Reshaping a nanobody against toxin Doc

The starting design is a nanobody (VHH) that sits against a mostly helical surface of toxin Doc from a Candidatus Anoxychlamydiales bacterium. All structures and effects on binding described here are computer predictions, not measurements.

Target sequence: MKTYFLSYEQILFIHKNQIKNYGGIYSIRDKNLLKSAIAQPKITFKGKYLHPNIFQMAAAYLFHIVNNHPFIDGNKRTGLVAALIFLEINNIVFKESNEKVEKNVLKIAQGKMDKNEIAIWLKSRSK

Starting nanobody: QVQLQESGGGLVQAGGSLRLSCAASGNTFFIYRMGWYRQAPGKEREFVAAILRDGNTDYADSVKGRFTISRDNAKNTVYLQMNSLKPEDTAVYYCASLANLYWGQGTQVTVSS

In silico complex, binder last:
Amino acid sequence: MKTYFLSYEQILFIHKNQIKNYGGIYSIRDKNLLKSAIAQPKITFKGKYLHPNIFQMAAAYLFHIVNNHPFIDGNKRTGLVAALIFLEINNIVFKESNEKVEKNVLKIAQGKMDKNEIAIWLKSRSK
Amino acid sequence: QVQLQESGGGLVQAGGSLRLSCAASGNTFFIYRMGWYRQAPGKEREFVAAILRDGNTDYADSVKGRFTISRDNAKNTVYLQMNSLKPEDTAVYYCASLANLYWGQGTQVTVSS
């Protein structure tokens, strides 16, 4: 019933981990765009979530971190891992091949995959 | 930064029991969900069991009723009690953190006929 969201500090820990393990510059490019991206999954209008289910919320983390480009490096990796961690702290495990994940995250960054399509993909590969 | 260290593997006869431990250190957010996976020679790594900080558990069908996952949040340690072991349970067992972001080095379990 209750949805657990990621904090600003938890997103920064994810980013640091991705930079440490896979390279790049550990730096925020735009703090306001970062705050905007991580607020999207829990945003409400008239007392209702604009992203009304877990998969749409996860898609919002992935989409907005990738496309707001709040970090110097690691936006794609951080957006993906944030979405996966959000699913897991809400009792959902996503499993997909590395090849498909890389393809879809690239499509998201290129504007070829919207939040609804992301949510459908995440749901189709989650248990 | 999270470090995971498995222990408790070994050689056991079929029908026997083993208890694996996974001690975690570092950022406790990333051990909110902890899991066990195993990999037999020549096979893909497969899910065995997982436990959330609040105690919710999940098991692969192949181990339900024989394996029990538990955790001690004060010690940041997760346990896998393996009963009624079968030769097909032979594998390297790995501990994994939230979203499989961190892995231990693995502990060998060998079940003889």

Residues are numbered sequentially along each chain, not by an antibody scheme. In the binder's CDR1, F29 rests on target L6, Q10, I85 and I89, and F30 on target F13, I14 and I85. Binder Y32 lies against target I89, while binder R33 forms a salt bridge with target E88.

In CDR3, L98 covers target I85, E88 and I89, and A99 meets target I85 while making a backbone hydrogen bond to target E88. Binder L101 leans on target N17, to which binder Y102 hydrogen-bonds. Each variant is made from, and compared with, the current lead, at first this starting design.

Problem: What does A99K do in the binder's CDR3?

Solution: The variant is a far poorer predicted binder and is dropped. Alanine sits against target I85 with its backbone bonded to target E88, whereas the lysine variant cannot be placed reliably. A long, charged side chain may not fit so close to the helix, even with a glutamate nearby.

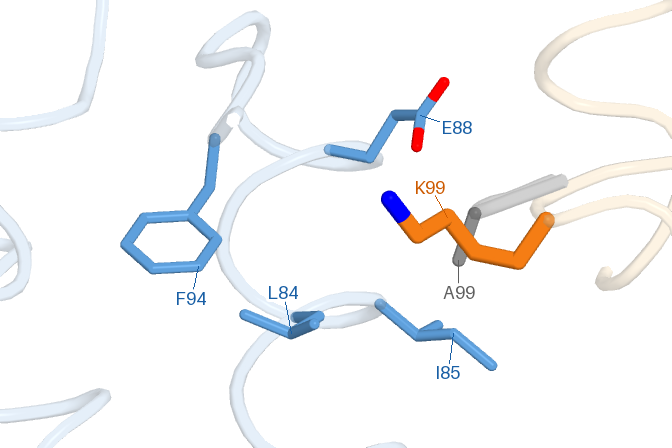
A99K beside target L84, I85 and E88, with the old side chain gray, the new one orange and target residues blue. Throughout, dashed lines are the polar contacts of just the one model drawn; the text counts only contacts that most of the models share.

Problem: How do Y32W in CDR1 and L98F in CDR3 fare together?

Solution: They give a poorer predicted binder, so the starting design stays. Both original residues touch target I89, and the leucine also reaches target I85 and E88. With the larger side chains, no dependable pose emerges. Crowding is plausible, but neither edit can be singled out.

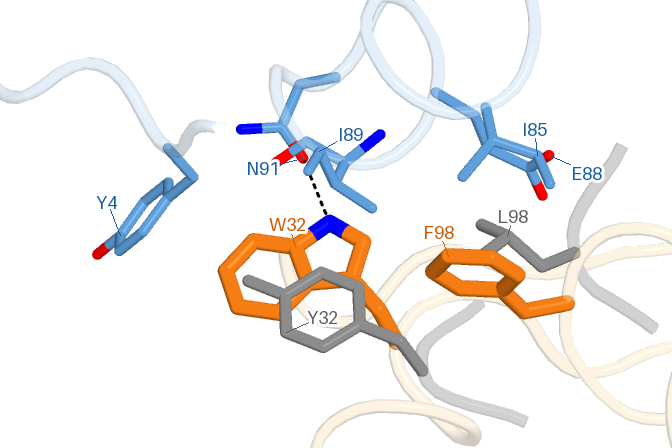
Y32W and L98F near target I85, E88, I89 and N91.

Problem: What comes of L52M in CDR2?

Solution: This variant is a better predicted binder and becomes the current lead. Leucine and methionine alike only graze target E88 and N91, so the contacts do not explain the gain. The flexible methionine may settle more comfortably at the rim of the site.

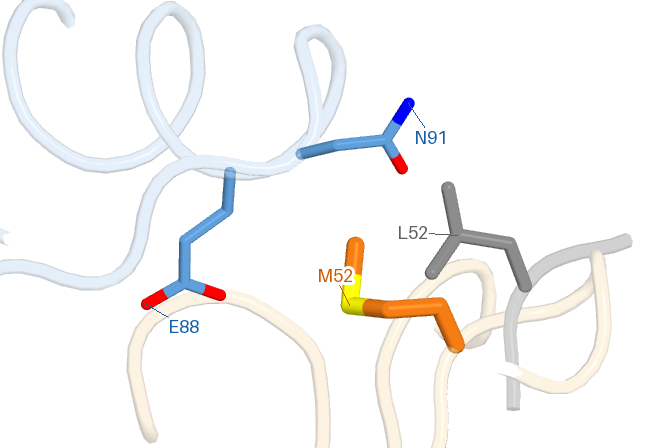
L52M near target E88 and N91.

Problem: What happens with F30S in CDR1?

Solution: A poorer predicted binder results, and serine is not kept. The phenylalanine ring covers target F13, I14 and I85, while serine holds no lasting contact. Binder M52 picks up target V93, but binder L98 lets go of target E88 and I89, and binder A99 of target I85. A small polar group probably leaves this greasy patch uncovered and loosens the neighboring loop.

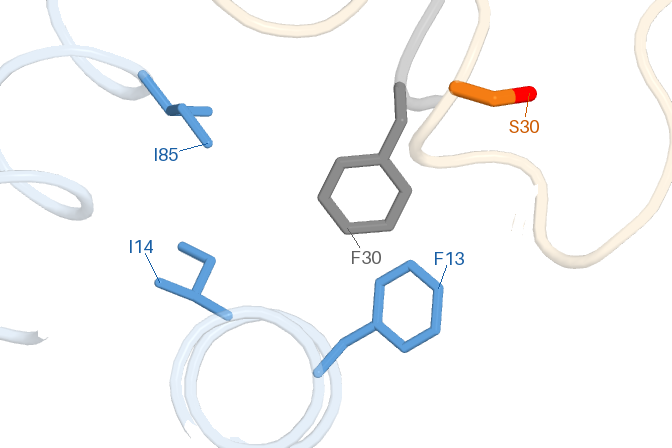
F30S with target F13, I14 and I85.

Problem: How does the CDR1 pair F29H and F30Y compare?

Solution: It makes a poorer predicted binder and is set aside. Histidine keeps none of F29's hold on target L6, Q10, I85 and I89, and tyrosine merely brushes target Q10 and I89. The pose shifts: binder Y32 gains target N91, but binder R33 loses its salt bridge. Both edits add polarity over a largely hydrophobic surface, a likely shared cause.

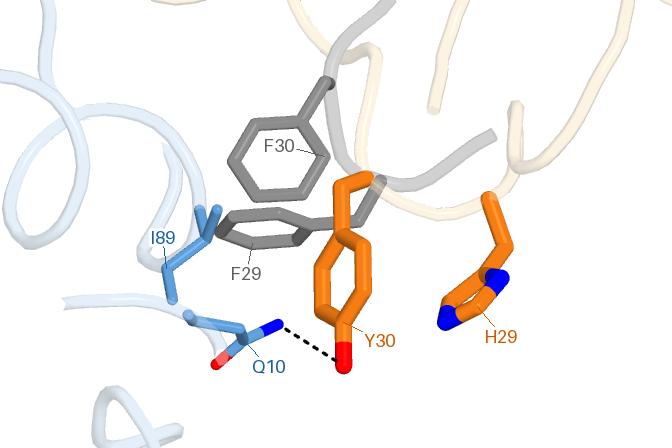
F29H and F30Y near target Q10 and I89, with the old binder laid onto the new pose.

Problem: What follows from F30W in CDR1 with L98I in CDR3?

Solution: The pair yields a better predicted binder, and both edits enter the current lead. Tryptophan keeps target F13, I14 and I85 and extends to Q10. Isoleucine holds target I85 and E88 but gives up I89. Binder Y32 now lies against target E88 and hydrogen-bonds to target N91, although R33's salt bridge goes. Both replacements stay hydrophobic, and this variant alone cannot divide the credit.

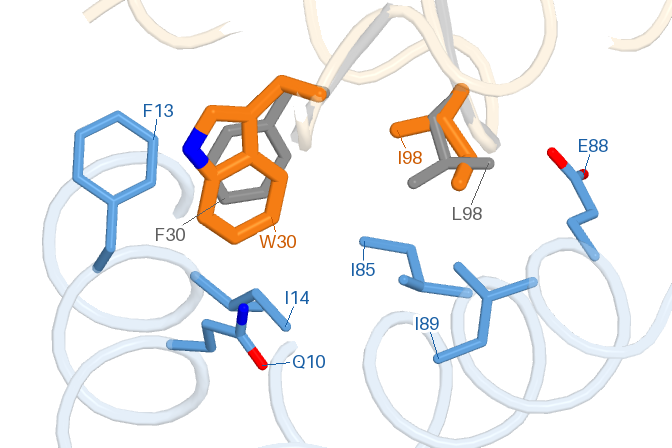
F30W and L98I among target Q10, F13, I14, I85, E88 and I89.

Problem: What does the reversal I98L show on its own?

Solution: With leucine back, the design is a poorer predicted binder, so I98 stays. Leucine regains target I89 alongside I85 and E88, yet binder Y32 loses target E88. Isoleucine, which branches closer to the backbone, may leave its neighbors a better fit. Touching more of the target is not automatically an advantage.

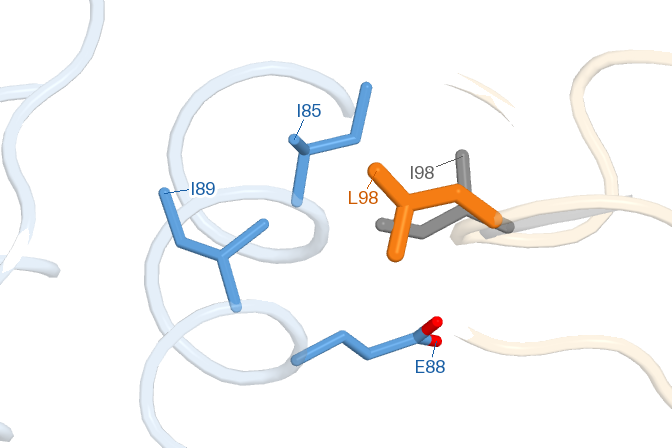
I98L against target I85, E88 and I89.

Problem: Where do W30V in CDR1 and D58E in CDR2 leave the design?

Solution: It is about as good a predicted binder as before, and the current lead stands. Of tryptophan's partners, valine keeps only target F13. D58's salt bridge to target K95 gives way to a glancing contact between glutamate and target V93. Binder Y32 loses target E88 and N91, but binder F29 trades target I89 for F13, and R33's salt bridge returns. These shifts may offset one another, suggesting that position 30 can manage with a smaller hydrophobic group.

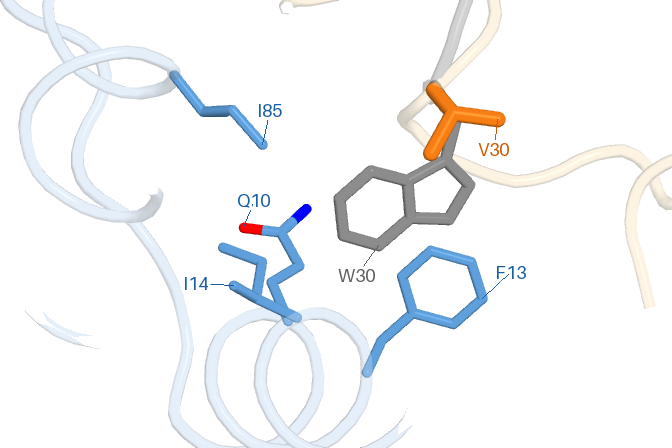
W30V with target Q10, F13, I14 and I85.

Problem: What is the effect of R33Y in CDR1 with I98G in CDR3?

Solution: The outcome is a far poorer predicted binder, and neither edit is kept. Arginine lies along target E88 and V93, and isoleucine along target I85 and E88; the variant has no trustworthy placement. It removes both a positive charge and a hydrophobic side chain around target E88, and either loss could matter.

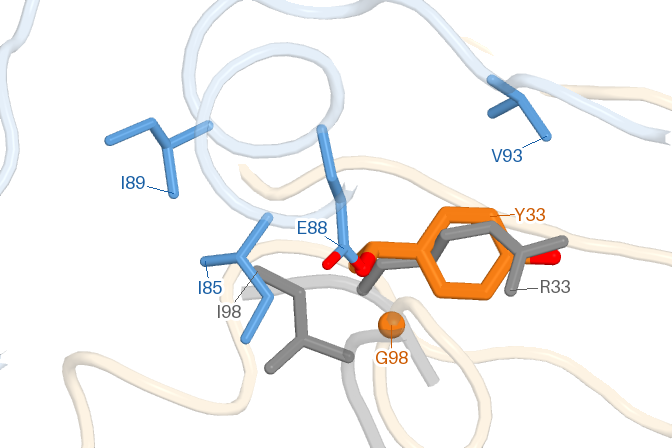
R33Y and I98G near target I85, E88, I89 and V93.

Problem: How do D54L in CDR2 and L101P in CDR3 play out?

Solution: This is a much poorer predicted binder, leaving the current lead unchanged. The aspartate only skims target N91 and the leucine rests on target N17, but after the edits the binder's position is uncertain. Proline restricts the backbone and could distort CDR3, though D54L may contribute too.

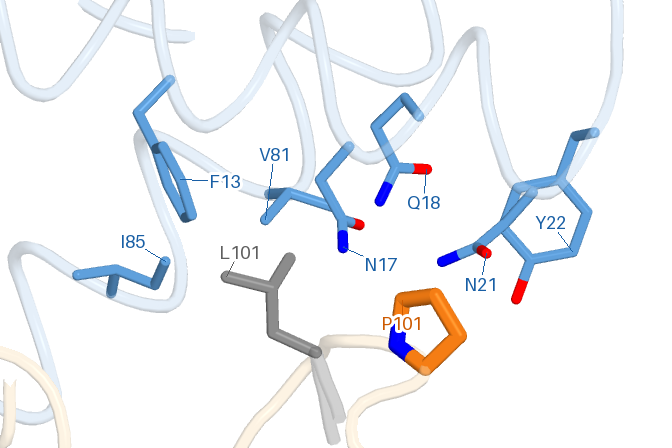
L101P near target F13, N17, V81 and I85, with the variant laid onto the earlier design's pose.

Problem: What does R33H do by itself in CDR1?

Solution: Histidine makes a far poorer predicted binder and is discarded. It still touches target E88 and hydrogen-bonds to that residue's backbone, but no longer reaches target V93, and binder Y32 loses target E88. The current lead has no salt bridge here to lose, so arginine's reach and general attraction to the acidic side chain may be what counts.

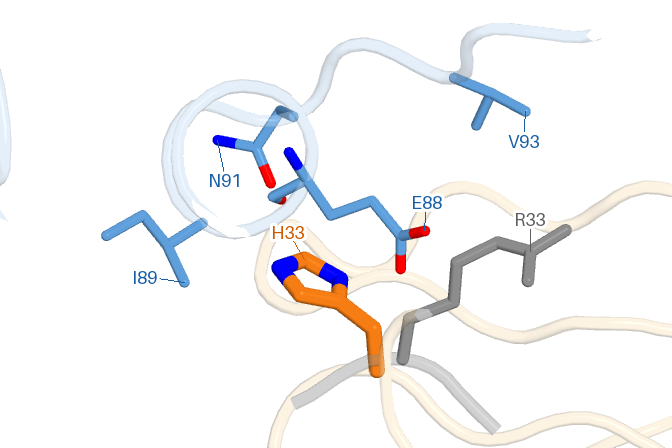
R33H with target E88, I89, N91 and V93.

Problem: What about Y32D in CDR1 with L101N in CDR3?

Solution: Together they produce a much poorer predicted binder, which is not carried forward. Tyrosine lies over target E88, I89 and N91, hydrogen-bonding to the last, and leucine meets target N17. The variant finds no convincing pose. Aspartate could be repelled by target E88, and asparagine removes hydrophobic surface, but the effects cannot be separated.

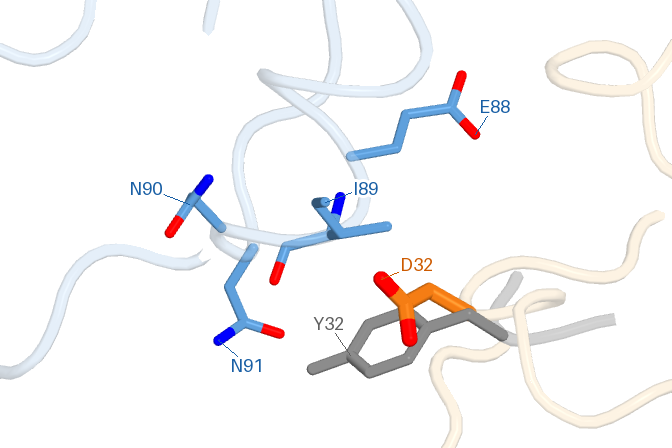
Y32D near target E88, I89 and N91, with the variant laid onto the earlier design's pose.

Problem: How does F29W in CDR1 turn out?

Solution: The variant is a far poorer predicted binder, and F29 remains. Tryptophan meets the same target L6, Q10, I85 and I89, while binder Y32 slips off target E88. The contacts hardly account for so large a drop; the bigger ring may fit this spot awkwardly.

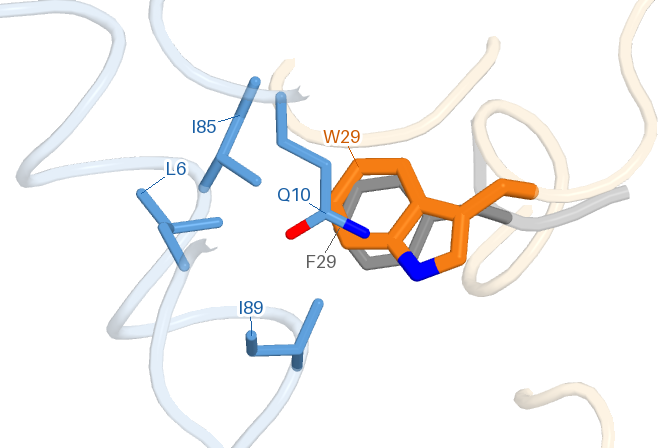
F29W among target L6, Q10, I85 and I89.

Problem: And F29T, at the same position?

Solution: Threonine also gives a far poorer predicted binder and is left behind. It makes no stable contact with phenylalanine's partners. Binder W30 loses target I85 as well, and binder Y32 loses target E88 and its bond to N91. Taken with the histidine and tryptophan variants, this suggests an anchoring site suited to phenylalanine's size and nonpolar ring.

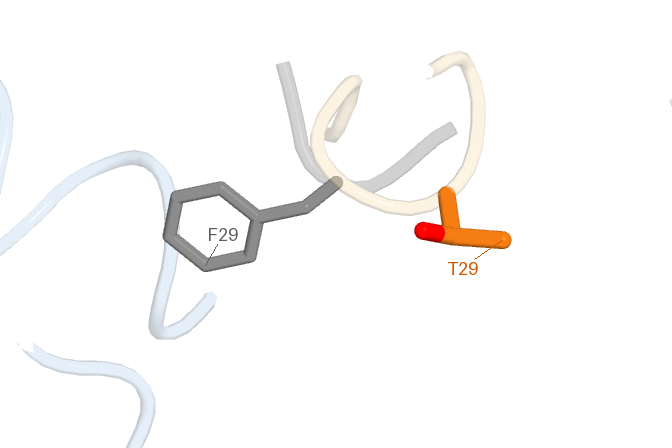
F29T, with the old binder laid onto the new pose and no target residue close enough to draw.

Problem: What results from R33N in CDR1 with L101T in CDR3?

Solution: A far poorer predicted binder emerges, so the current lead holds. Arginine's contacts with target E88 and V93, and leucine's with target N17, give way to an unresolved pose. Both replacements are short, polar and uncharged, and may lack the necessary reach, though neither is tested alone.

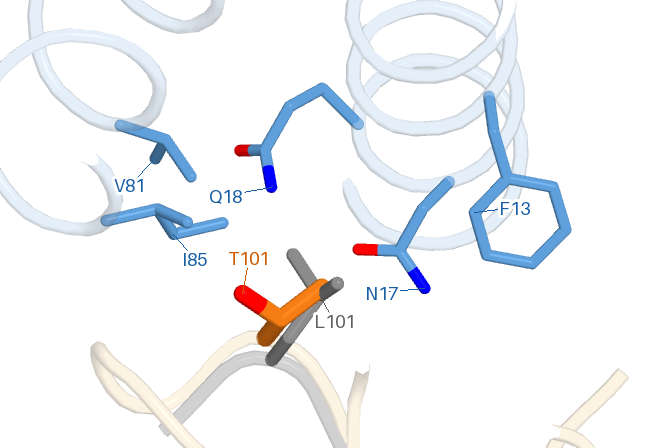
L101T near target F13, N17, Q18, V81 and I85.

Problem: How does the design respond to W30N in CDR1 with I98A in CDR3?

Solution: It becomes a poorer predicted binder, and both edits are dropped. Asparagine leaves tryptophan's patch on target Q10, F13, I14 and I85, while alanine keeps target I85 but not E88. CDR2 picks up target Y4, N91 and V93, as binder F29 loses target I89 and binder Y32 loses target E88 and N91. New contacts at the edge apparently cannot replace hydrophobic bulk at the center.

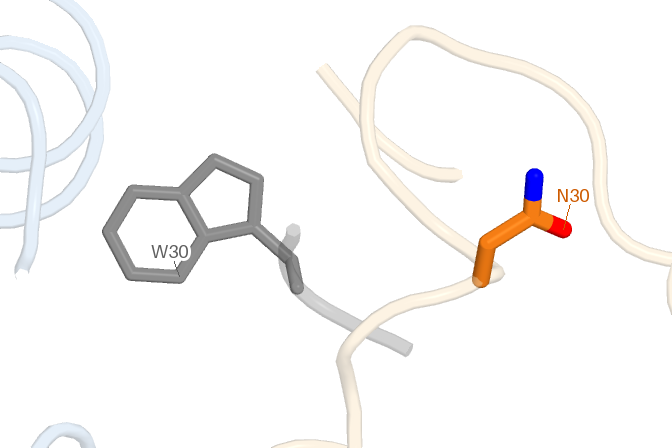
W30N, with the old binder laid onto the new pose and no target residue near enough to show.

Problem: What do W30F and Y32M do together in CDR1?

Solution: They make a better predicted binder, which takes over as the current lead. Phenylalanine touches target F13 and N17, giving up Q10, I14 and I85. Methionine keeps target I89 but not E88 or the hydrogen bond to N91. Binder F29 moves from target I89 to I14, binder M52 reaches target I89, and binder R33 leaves target V93 and regains its salt bridge with E88. The slimmer side chains may let the loop reseat, but the credit belongs to the pair.

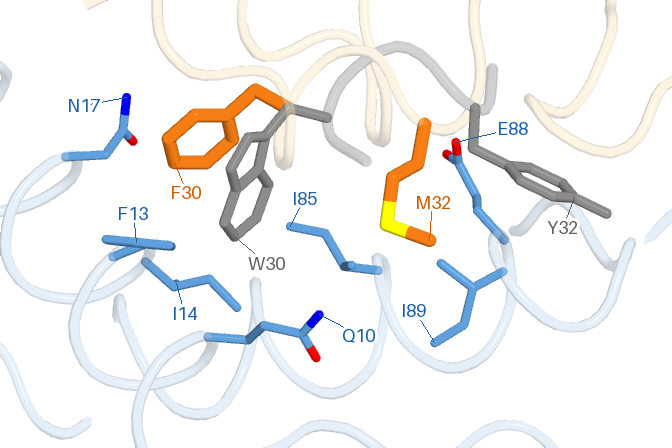
W30F and Y32M with target F13, I14, N17, I85, E88 and I89.

Problem: What difference does I31L make in CDR1?

Solution: The edit gives a better predicted binder and joins the current lead. Neither isoleucine nor leucine stays in touch with the target, so contacts offer no explanation. An indirect effect on the loop's shape is possible.

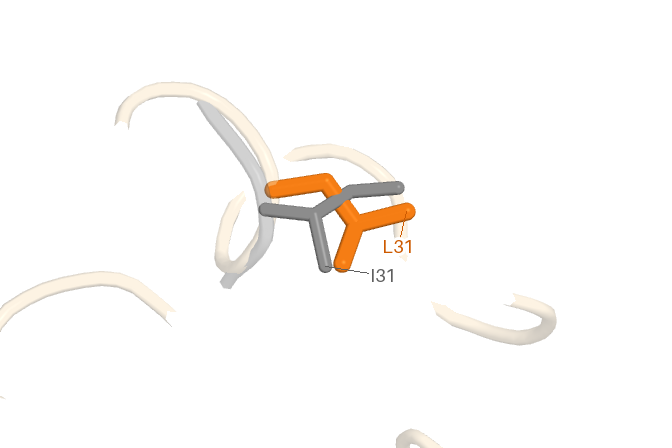
I31L, with no target residue close enough to draw.

Problem: How does R33K in CDR1 compare?

Solution: Lysine makes a poorer predicted binder, so arginine is retained. Both lie against target E88 and form a salt bridge with it, leaving the difference unexplained by contacts. Arginine's longer side chain and broad, flat charged group may suit the site better than charge alone.

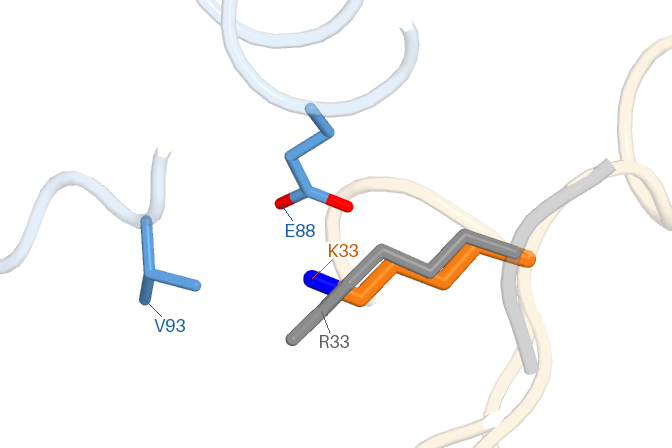
R33K with target E88 and V93.

The best design overall carries I31L, Y32M, L52M and L98I, with position 30 back at its original phenylalanine. It is a far better predicted binder than the starting design, and its interface is modelled with confidence.

Final nanobody: QVQLQESGGGLVQAGGSLRLSCAASGNTFFLMRMGWYRQAPGKEREFVAAIMRDGNTDYADSVKGRFTISRDNAKNTVYLQMNSLKPEDTAVYYCASIANLYWGQGTQVTVSS

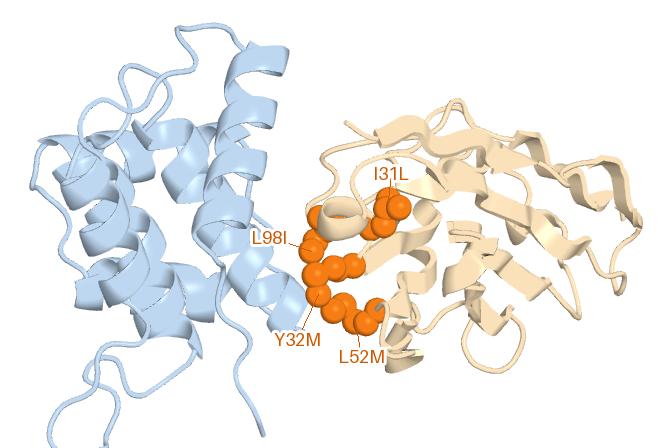
The whole final complex, with the target pale blue, the binder pale orange and side chains that differ from the start as orange spheres.

The predictions favor hydrophobic side chains of well-matched size on this target's helices, beside a positive charge. Binder position 29 calls for phenylalanine, which finally spans target L6, Q10, F13, I14 and I85. Position 30, on target F13, is more forgiving, provided it stays hydrophobic. Isoleucine is preferred to leucine at 98, over target I85 and E88. Methionines at 32 and 52 cover target I89, although M32 is only tested alongside another edit, and leucine at 31 appears to help indirectly.

Target E88 is best served by arginine at binder position 33 and a backbone hydrogen bond from the small A99. Binder L101 ends on target V81, and binder Y102 hydrogen-bonds to target N17. The predictions disfavor a larger or more polar residue at 29, polar residues at 30, lysine at 99 and every tested replacement for R33. Variants that shrink 98, replace L101, or put tryptophan or aspartate at 32 also fare badly, though the evidence there comes only from paired edits.